A site built from strands and loops poses a mixed chemical problem. On this cupin from the TACK group of archaea, aromatic rings lie close to acidic and basic side chains, so a binder has to cover greasy surface without stranding the charges beside it. The binder here is a nanobody, whose three binding loops are called CDR1, CDR2 and CDR3.

The target sequence: MNVEIIPIKAKGRWHVVFREDEKWQCGIYVPENESLEDIKFLELHNAPELFILIKGKINLVLMDESGKVHEIPMEEGKLYIVQTWHNAYRPNGKEGIALVIERPDISTEYRNVNLSR

The starting nanobody: QVQLQESGGGLVQAGGSLRLSCAASGNDNSFIIMGWYRQAPGKERELVASIIIDGSTDYADSVKGRFTISRDNAKNTVYLQMNSLKPEDTAVYYCAAADNFRYPGGTVRESEFSYWGQGTQVTVSS

In silico complex, binder last:
């Protein structure tokens, strides 16, 4: 059969479920942070990532070029193309699962942060 | 000034377990990466395990399935749980840390680490 059928199941914070050589990959993402204050670092990649909410609730946390922090509650039926400093959390630790599509050769920078409302 | 202090080394029989700890002090922020290296007499120092601030881990092939690295950012501490120890695990184990790290998907290089502990001896008798 020329189709792969992969059930969406969480396995830790992140795992890749399919990779097309060096072109693209997708994985299942479950943020470990449970509040804005839990976020102690942000990530910046050398290429955009596509985030899609699959189940539950996830808030994206983005830092713009001026250093301002934005919280974006993800919604079903929307695509989020993330190109800046970011992290995420599951509000109050409730279930939250996202699909992420990215280049397999992405490189990541990390930045320590202290976030509060 | 940053200081790293290892503890938990000692003498253990083959098949036994040890838990190493490394407490850091003098740093304002969590280290981006922490790790454990080991050096046996007459050998080059080698990476045992590393852990990035996002929780991602890397292990030497010789310890996979037996050793587990973890970190507690609130306590500024990294741990190495060593199970099913073998005589060839005998070495001085060093804690290492860095304030910056770019993850290119490759092997972590020793030169990436800016801070080092004094080392703790682990001896596994047959």
């Amino acid at each position: 059969m020329n189709v792969e059928i992969i059930p969406i199941k969480a396995k830790g914070r992140w795992h890749v479920v399919f990779r097309e050589d060096e072109k693209w990959q997708c994985g299942i993402y479950v943020p470990e942070n449970e509040s804005l204050e839990d976020i102690k670092f942000l990530e910046l990649h050398n290429a955009p990532e596509l985030f899609i909410l699959i189940k539950g609730k996830i808030n994206l946390v983005l830092m713009d070029e001026s250093g301002k922090v934005h919280e974006i509650p993800m919604e079903e039926g929307k695509l989020y193309i993330v190109q800046t400093w970011h992290n995420a959390y599951r509000p109050n630790g409730k279930e939250g699962i996202a699909l992420v599509i990215e280049r397999p050769d992405i490189s990541t920078e990390y930045r320590n942060v202290n976030l509060s409302r | 000034q940053v200081q790293l202090q290892e503890s938990g080394g000692g003498l253990v029989q083959a098949g036994g377990s040890l838990r190493l700890s490394c407490a850091a002090s003098g740093n304002d922020n969590s280290f981006i990466i922490m790790g454990w290296y080991r050096q046996a007499p007459g050998k080059e120092r080698e990476l045992v395990a590393s852990i990035i601030i996002d929780g991602s881990t890397d292990y030497a092939d010789s310890v996979k399935g037996r050793f587990t690295i973890s970190r507690d950012n609130a306590k500024n501490t990294v741990y190495l749980q060593m199970n099913s120890l073998k005589p060839e695990d005998t070495a001085v184990y060093y804690c290492a840390a860095a304030d910056n790290f770019r993850y290119p998907g490759g092997t972590v290089r020793e030169s990436e680490f800016s801070y080092w502990g004094q080392g703790t001896q682990v001896t596994v008798s047959s």

All structures and binding effects here are computed, and none is measured at the bench. Residues are numbered sequentially along each chain, without an antibody numbering scheme. Each variant is made from, and compared with, the best design so far, called the working design.

## Position 53

What happens when CDR2 takes the replacement Ile53 to Met? The variant underperforms in silico. Ile53 rests against the target's Phe41 and Tyr110, whereas the methionine variant cannot be placed reliably on the target. Both side chains are hydrophobic, so the rings may prefer isoleucine's compact, branched shape.

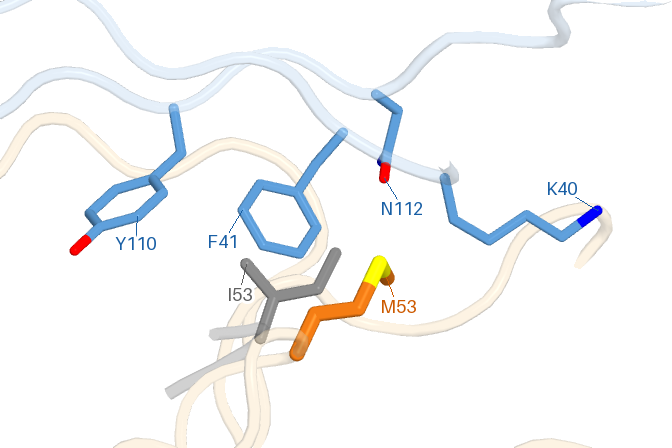
Ile53 to Met, with the old side chain in gray, the new one in orange, and target Lys40, Phe41, Tyr110 and Asn112 in blue. Only one of the repeated predictions is pictured each time, with dashes for its possible hydrogen bonds; the text follows the consensus of the predictions, so the two can differ.

## Positions 30, 32, 53 and 54

How do Ser30 to Arg, Ile32 to Leu, Ile53 to Asp and Asp54 to Ala fare together? They are predicted to destabilize the complex. In the working design, CDR1's Ser30 makes a backbone hydrogen bond to target Asn112, and the other three residues all touch target Tyr110. The variant has no dependable pose. Placing a charge against the aromatic patch could be costly, but no single replacement can be blamed.

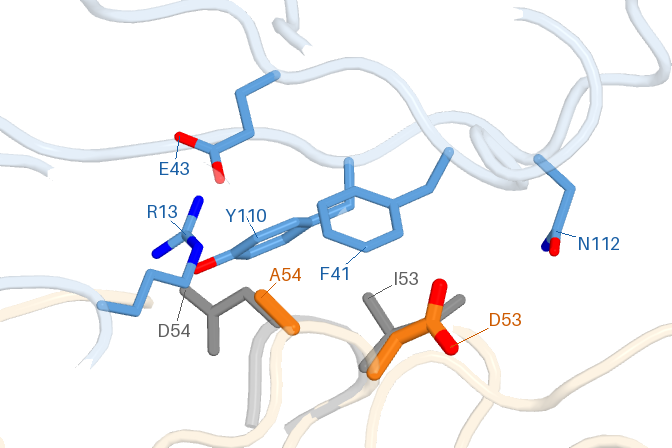
Asp54 to Ala and Ile53 to Asp, laid onto the earlier design's pose near target Arg13, Phe41, Glu43 and Tyr110.

## Position 104

What does Pro104 to Thr do in CDR3? It is predicted to stabilize the complex greatly, and the variant becomes the working design. Threonine, like proline, only grazes target Ser107, so local contacts do not explain the gain. Elsewhere, binder Asp54 now meets target Arg13 and forms a salt bridge. Removing proline's backbone constraint may let the nanobody settle differently.

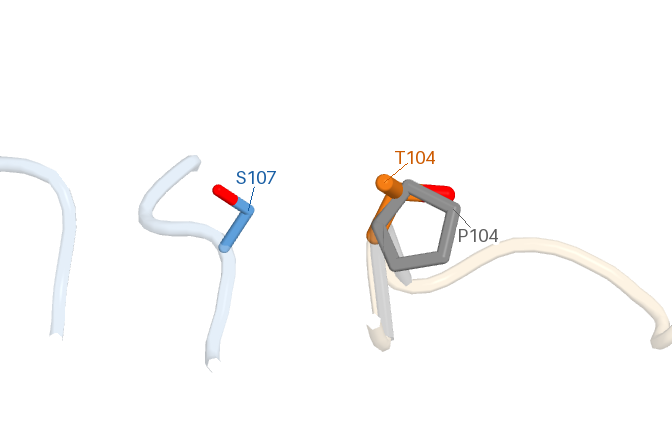
Binder Pro104 to Thr beside target Ser107.

## Position 29

Does Asn29 to Thr in CDR1 make a difference? Yes, it underperforms badly in silico. Asn29 lies against target Asn112, and with threonine the binding arrangement becomes uncertain. Branching next to the backbone may suit this loop less well than asparagine's shape does.

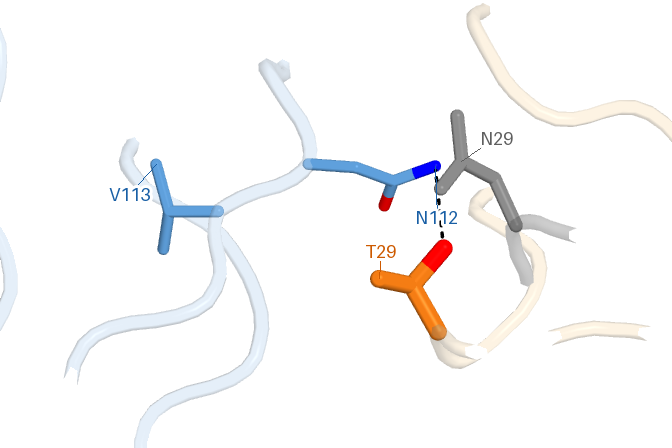
Asn29 to Thr near target Asn112 and Val113.

## Position 102

What follows from Arg102 to Ile in CDR3? This variant outperforms the working design in silico, and the replacement is kept. Arginine forms a salt bridge with target Glu109 and a hydrogen bond to target Ser107. Isoleucine gives up both but still leans on Glu109. Those polar bonds may barely repay the cost of stripping water from a long, flexible side chain and holding it still.

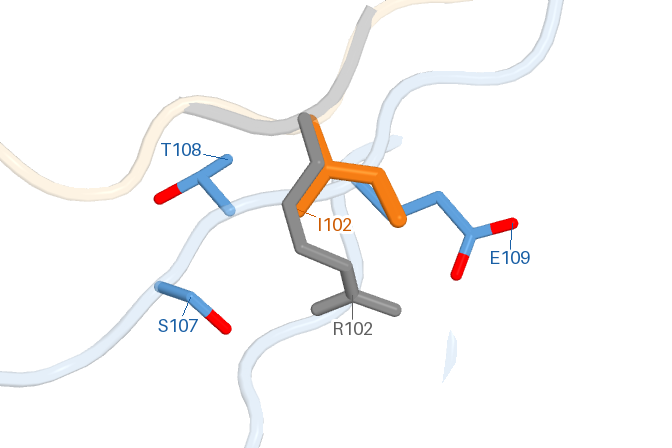
Arg102 to Ile alongside target Ser107, Thr108 and Glu109.

## Positions 52, 56, 102 and 103

What about combining Ile52 to Asp, Ser56 to Gly, Ile102 to Tyr and Tyr103 to Leu? The set is predicted to destabilize the complex severely. The original CDR2 residues touch target Tyr110 and brush Arg13, while the CDR3 pair meets target Glu109 and Thr108. No convincing pose remains. Trading Ile52's hydrophobic contact for a charge is one of several possible causes.

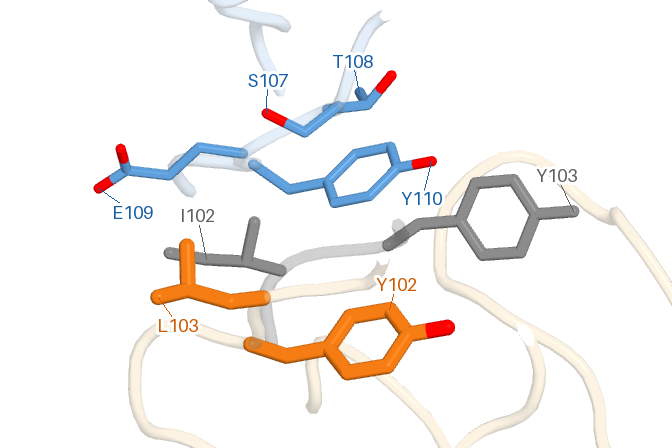
Tyr103 to Leu and Ile102 to Tyr, superimposed on the earlier design's pose beside target Ser107 through Tyr110.

## Alanine at 103

How does the complex respond to Tyr103 to Ala? The variant underperforms by a wide margin in silico. The backbone-to-backbone hydrogen bond with target Thr108 survives, but other contacts shift. Binder Ile32 gains packing against target Phe41, Arg111 and Asn112, while binder Asn29 leaves Asn112. Target Tyr110 loses its contact with Ile53 and its hydrogen bond with Asp54. The binder's tyrosine may therefore help set how all the loops sit.

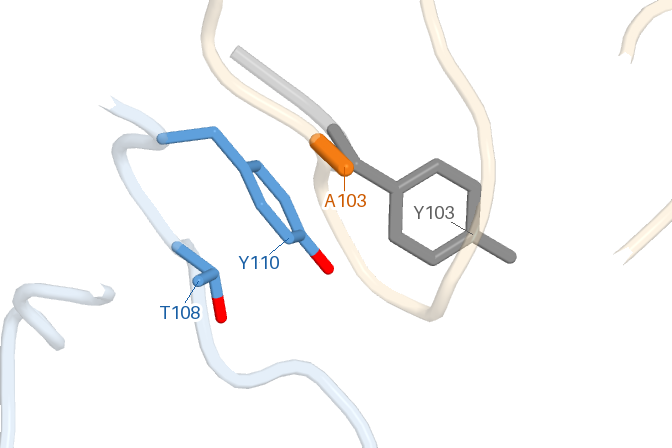
Tyr103 to Ala with target Thr108 and Tyr110.

## Position 32

Does Ile32 to Leu matter on its own? It does, and is predicted to destabilize the complex strongly. Ile32 presses against target Tyr110, but its isomer leaves the nanobody without a well-defined placement. Since the two differ only in where they branch, shape probably counts here beyond hydrophobicity.

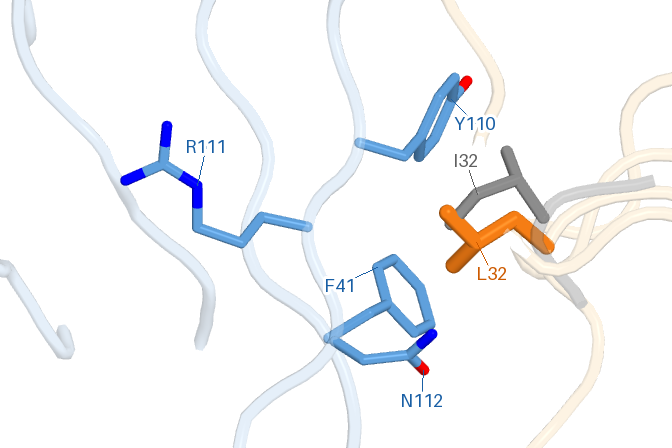
Ile32 to Leu among target Phe41, Tyr110, Arg111 and Asn112.

## Position 114

What is the effect of Ser114 to Asp in CDR3? Predicted stability is essentially unchanged, and serine stays. Neither residue keeps a steady contact with the target, which probably explains why the added charge matters little.

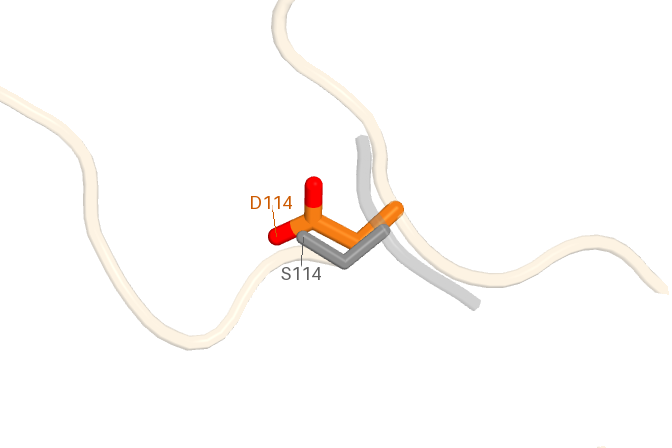
Binder Ser114 to Asp, with no target residue close enough to draw.

## Valine at 103

How does Tyr103 to Val compare with the working design? It underperforms heavily in silico. The backbone bond to target Thr108 again persists, and binder Thr104 even gains a hydrogen bond to target Ser107. These contacts do not explain the loss, though the alanine and valine results together suggest that tyrosine's large side chain supports the loop.

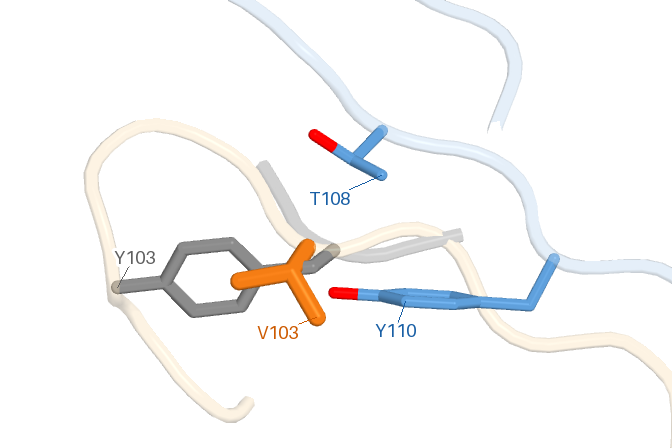
Tyr103 to Val next to target Thr108 and Tyr110.

## Positions 30, 32, 53 and 102

What comes of Ser30 to Tyr, Ile32 to Lys, Ile53 to Phe and Ile102 to Phe? Together they are predicted to destabilize the complex greatly. The three isoleucines cover target Phe41, Glu109 and Tyr110, and the variant finds no clear way to sit. Bulky rings may crowd the interface, or lysine may bring charge where a hydrophobic contact is needed.

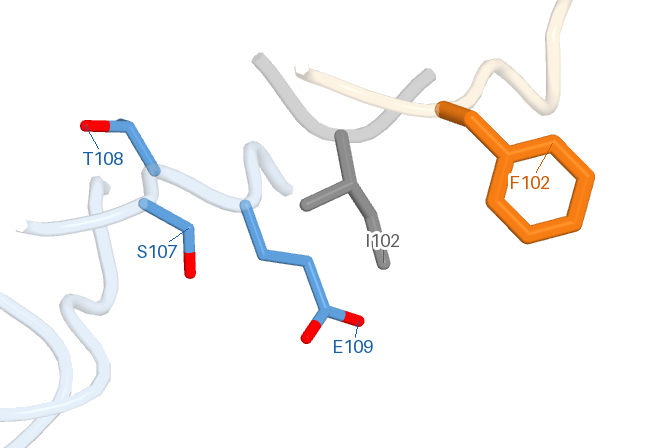
Ile102 to Phe, overlaid on the earlier design's pose by target Ser107, Thr108 and Glu109.

## Positions 29, 30, 53 and 101

Where do Asn29 to Asp, Ser30 to Gly, Ile53 to Tyr and Phe101 to Tyr lead? The variant underperforms sharply in silico. It alters both CDR1 residues that meet target Asn112, the isoleucine on the aromatic patch, and a CDR3 ring that skims target Thr108 through Tyr110. Its pose is too uncertain to show which contact suffers.

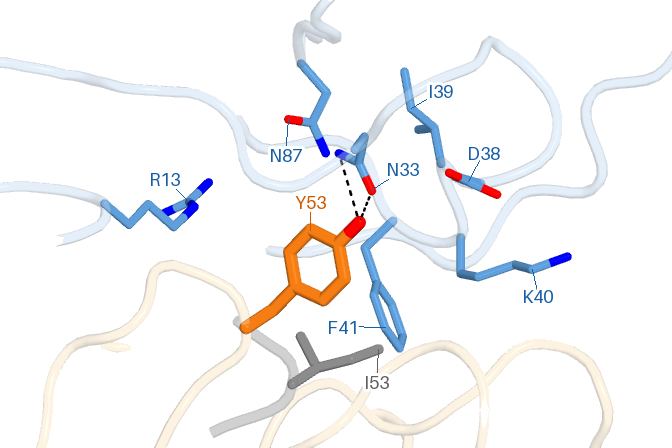
Ile53 to Tyr with target residues including Arg13, Lys40 and Phe41.

## Positions 29, 30, 54 and 102

And Asn29 to Leu, Ser30 to Tyr, Asp54 to Phe and Ile102 to Val? This combination is predicted to destabilize the complex severely, and gives no trustworthy pose. Phenylalanine cannot reproduce Asp54's salt bridge to target Arg13, and leucine removes a polar group beside target Asn112. Either could contribute, but the effects cannot be separated.

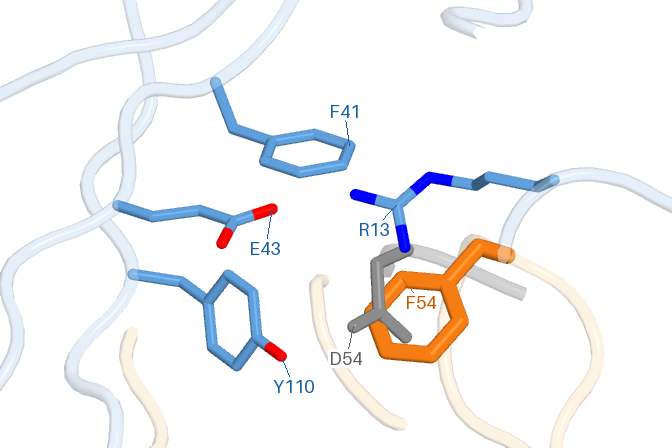
Asp54 to Phe near target Arg13, Phe41, Glu43 and Tyr110.

## Positions 30, 56, 105 and 107

What do Ser30 to Arg, Ser56 to Thr, Gly105 to Pro and Thr107 to Val do together? They are predicted to stabilize the complex, and all four enter the working design.

Arg30 keeps the backbone bond to target Asn112 and adds further hydrogen bonding to it. It also lies along target Lys40 and bonds to the backbone of Lys40 and Val113, a role that suits a long hydrogen-bond donor. Thr56 only brushes target Arg13, as serine does, Pro105 newly skims a target loop, and Val107 makes no lasting contact. Binder Thr104 gains a hydrogen bond to target Ser107. Arg30 is a plausible contributor, but it is never tested alone and also appears in an earlier, underperforming combination.

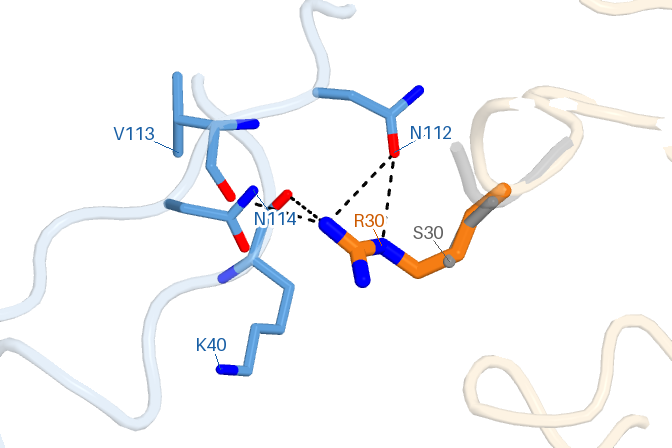
Ser30 to Arg with target Lys40, Asn112, Val113 and Asn114.

## Position 105

How does Pro105 to Leu fare in CDR3? It underperforms in silico. Proline lightly touches target Pro104, Asp105 and Ile106, while leucine makes firmer contact with Asp105. A greasy side chain is probably a poor partner for that carboxylate, and proline's rigidity may also be missed.

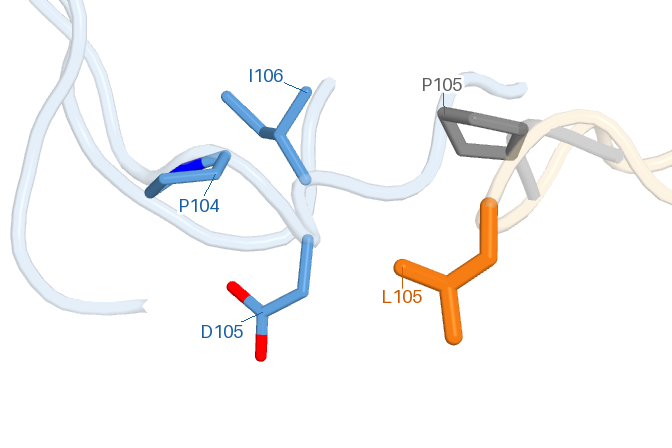
Binder Pro105 to Leu beside target Pro104, Asp105 and Ile106.

## Threonine at 54

What happens with Asp54 to Thr in CDR2? The replacement is predicted to destabilize the complex strongly. Threonine still touches target Arg13, Phe41 and Tyr110, but loses the salt bridge and backbone hydrogen bond to Arg13 and the hydrogen bond to Tyr110. These interactions apparently outweigh any repulsion between aspartate and nearby target Glu43.

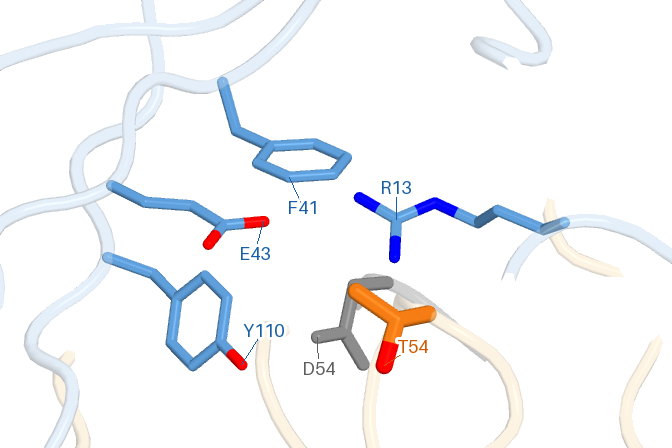
Asp54 to Thr among target Arg13, Phe41, Glu43 and Tyr110.

## Tyrosine at 54

What about Asp54 to Tyr? It too underperforms greatly in silico. Tyrosine contacts target Arg13, Glu32 and Tyr110 and hydrogen-bonds to target Asn87, while binder Asp99 gains a backbone bond to target Asn112. However, aspartate's polar network disappears, and binder Ile52 comes away from Tyr110. The new contacts seem unable to replace a well-placed negative charge.

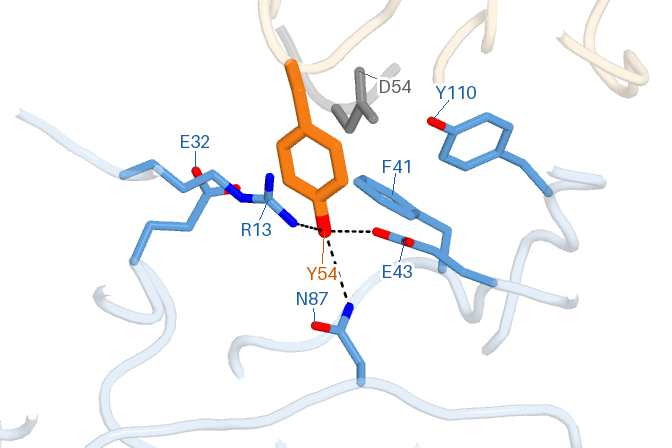
Asp54 to Tyr with target Arg13, Glu32, Phe41, Glu43, Asn87 and Tyr110.

## What the predictions favor

The best design overall carries Ser30 to Arg, Ser56 to Thr, Arg102 to Ile, Pro104 to Thr, Gly105 to Pro and Thr107 to Val. It far outperforms the starting nanobody in silico, and its interface is modelled with confidence.

Its sequence: QVQLQESGGGLVQAGGSLRLSCAASGNDNRFIIMGWYRQAPGKERELVASIIIDGTTDYADSVKGRFTISRDNAKNTVYLQMNSLKPEDTAVYYCAAADNFIYTPGVVRESEFSYWGQGTQVTVSS

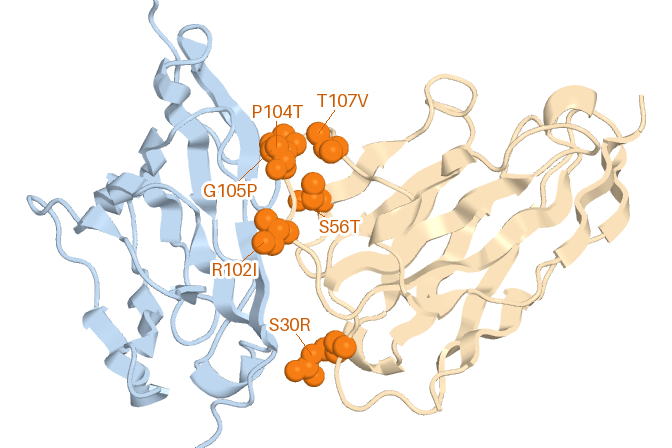
The final complex, with the target in pale blue, the binder in pale orange, and side chains that differ from the start as orange spheres.

The predictions favor a binder that covers target Tyr110 and Phe41 with compact hydrophobic side chains, here isoleucines at 32, 52 and 53. Beside them, they favor aspartate at 54, pairing with target Arg13 and hydrogen-bonding to Tyr110. In CDR1, Asn29 is preferred over threonine against target Asn112, and a long donor such as Arg30 may help by reaching the target's backbone.

In CDR3, the models prefer isoleucine to arginine at 102, threonine to proline at 104, and proline to leucine at 105. Tyrosine is favored at 103, even though its bond to target Thr108 runs through the backbone. The changes to avoid are shrinking that tyrosine, removing the charge at 54, and reshaping the isoleucines at 32 and 53, where even conservative replacements are predicted to destabilize the complex.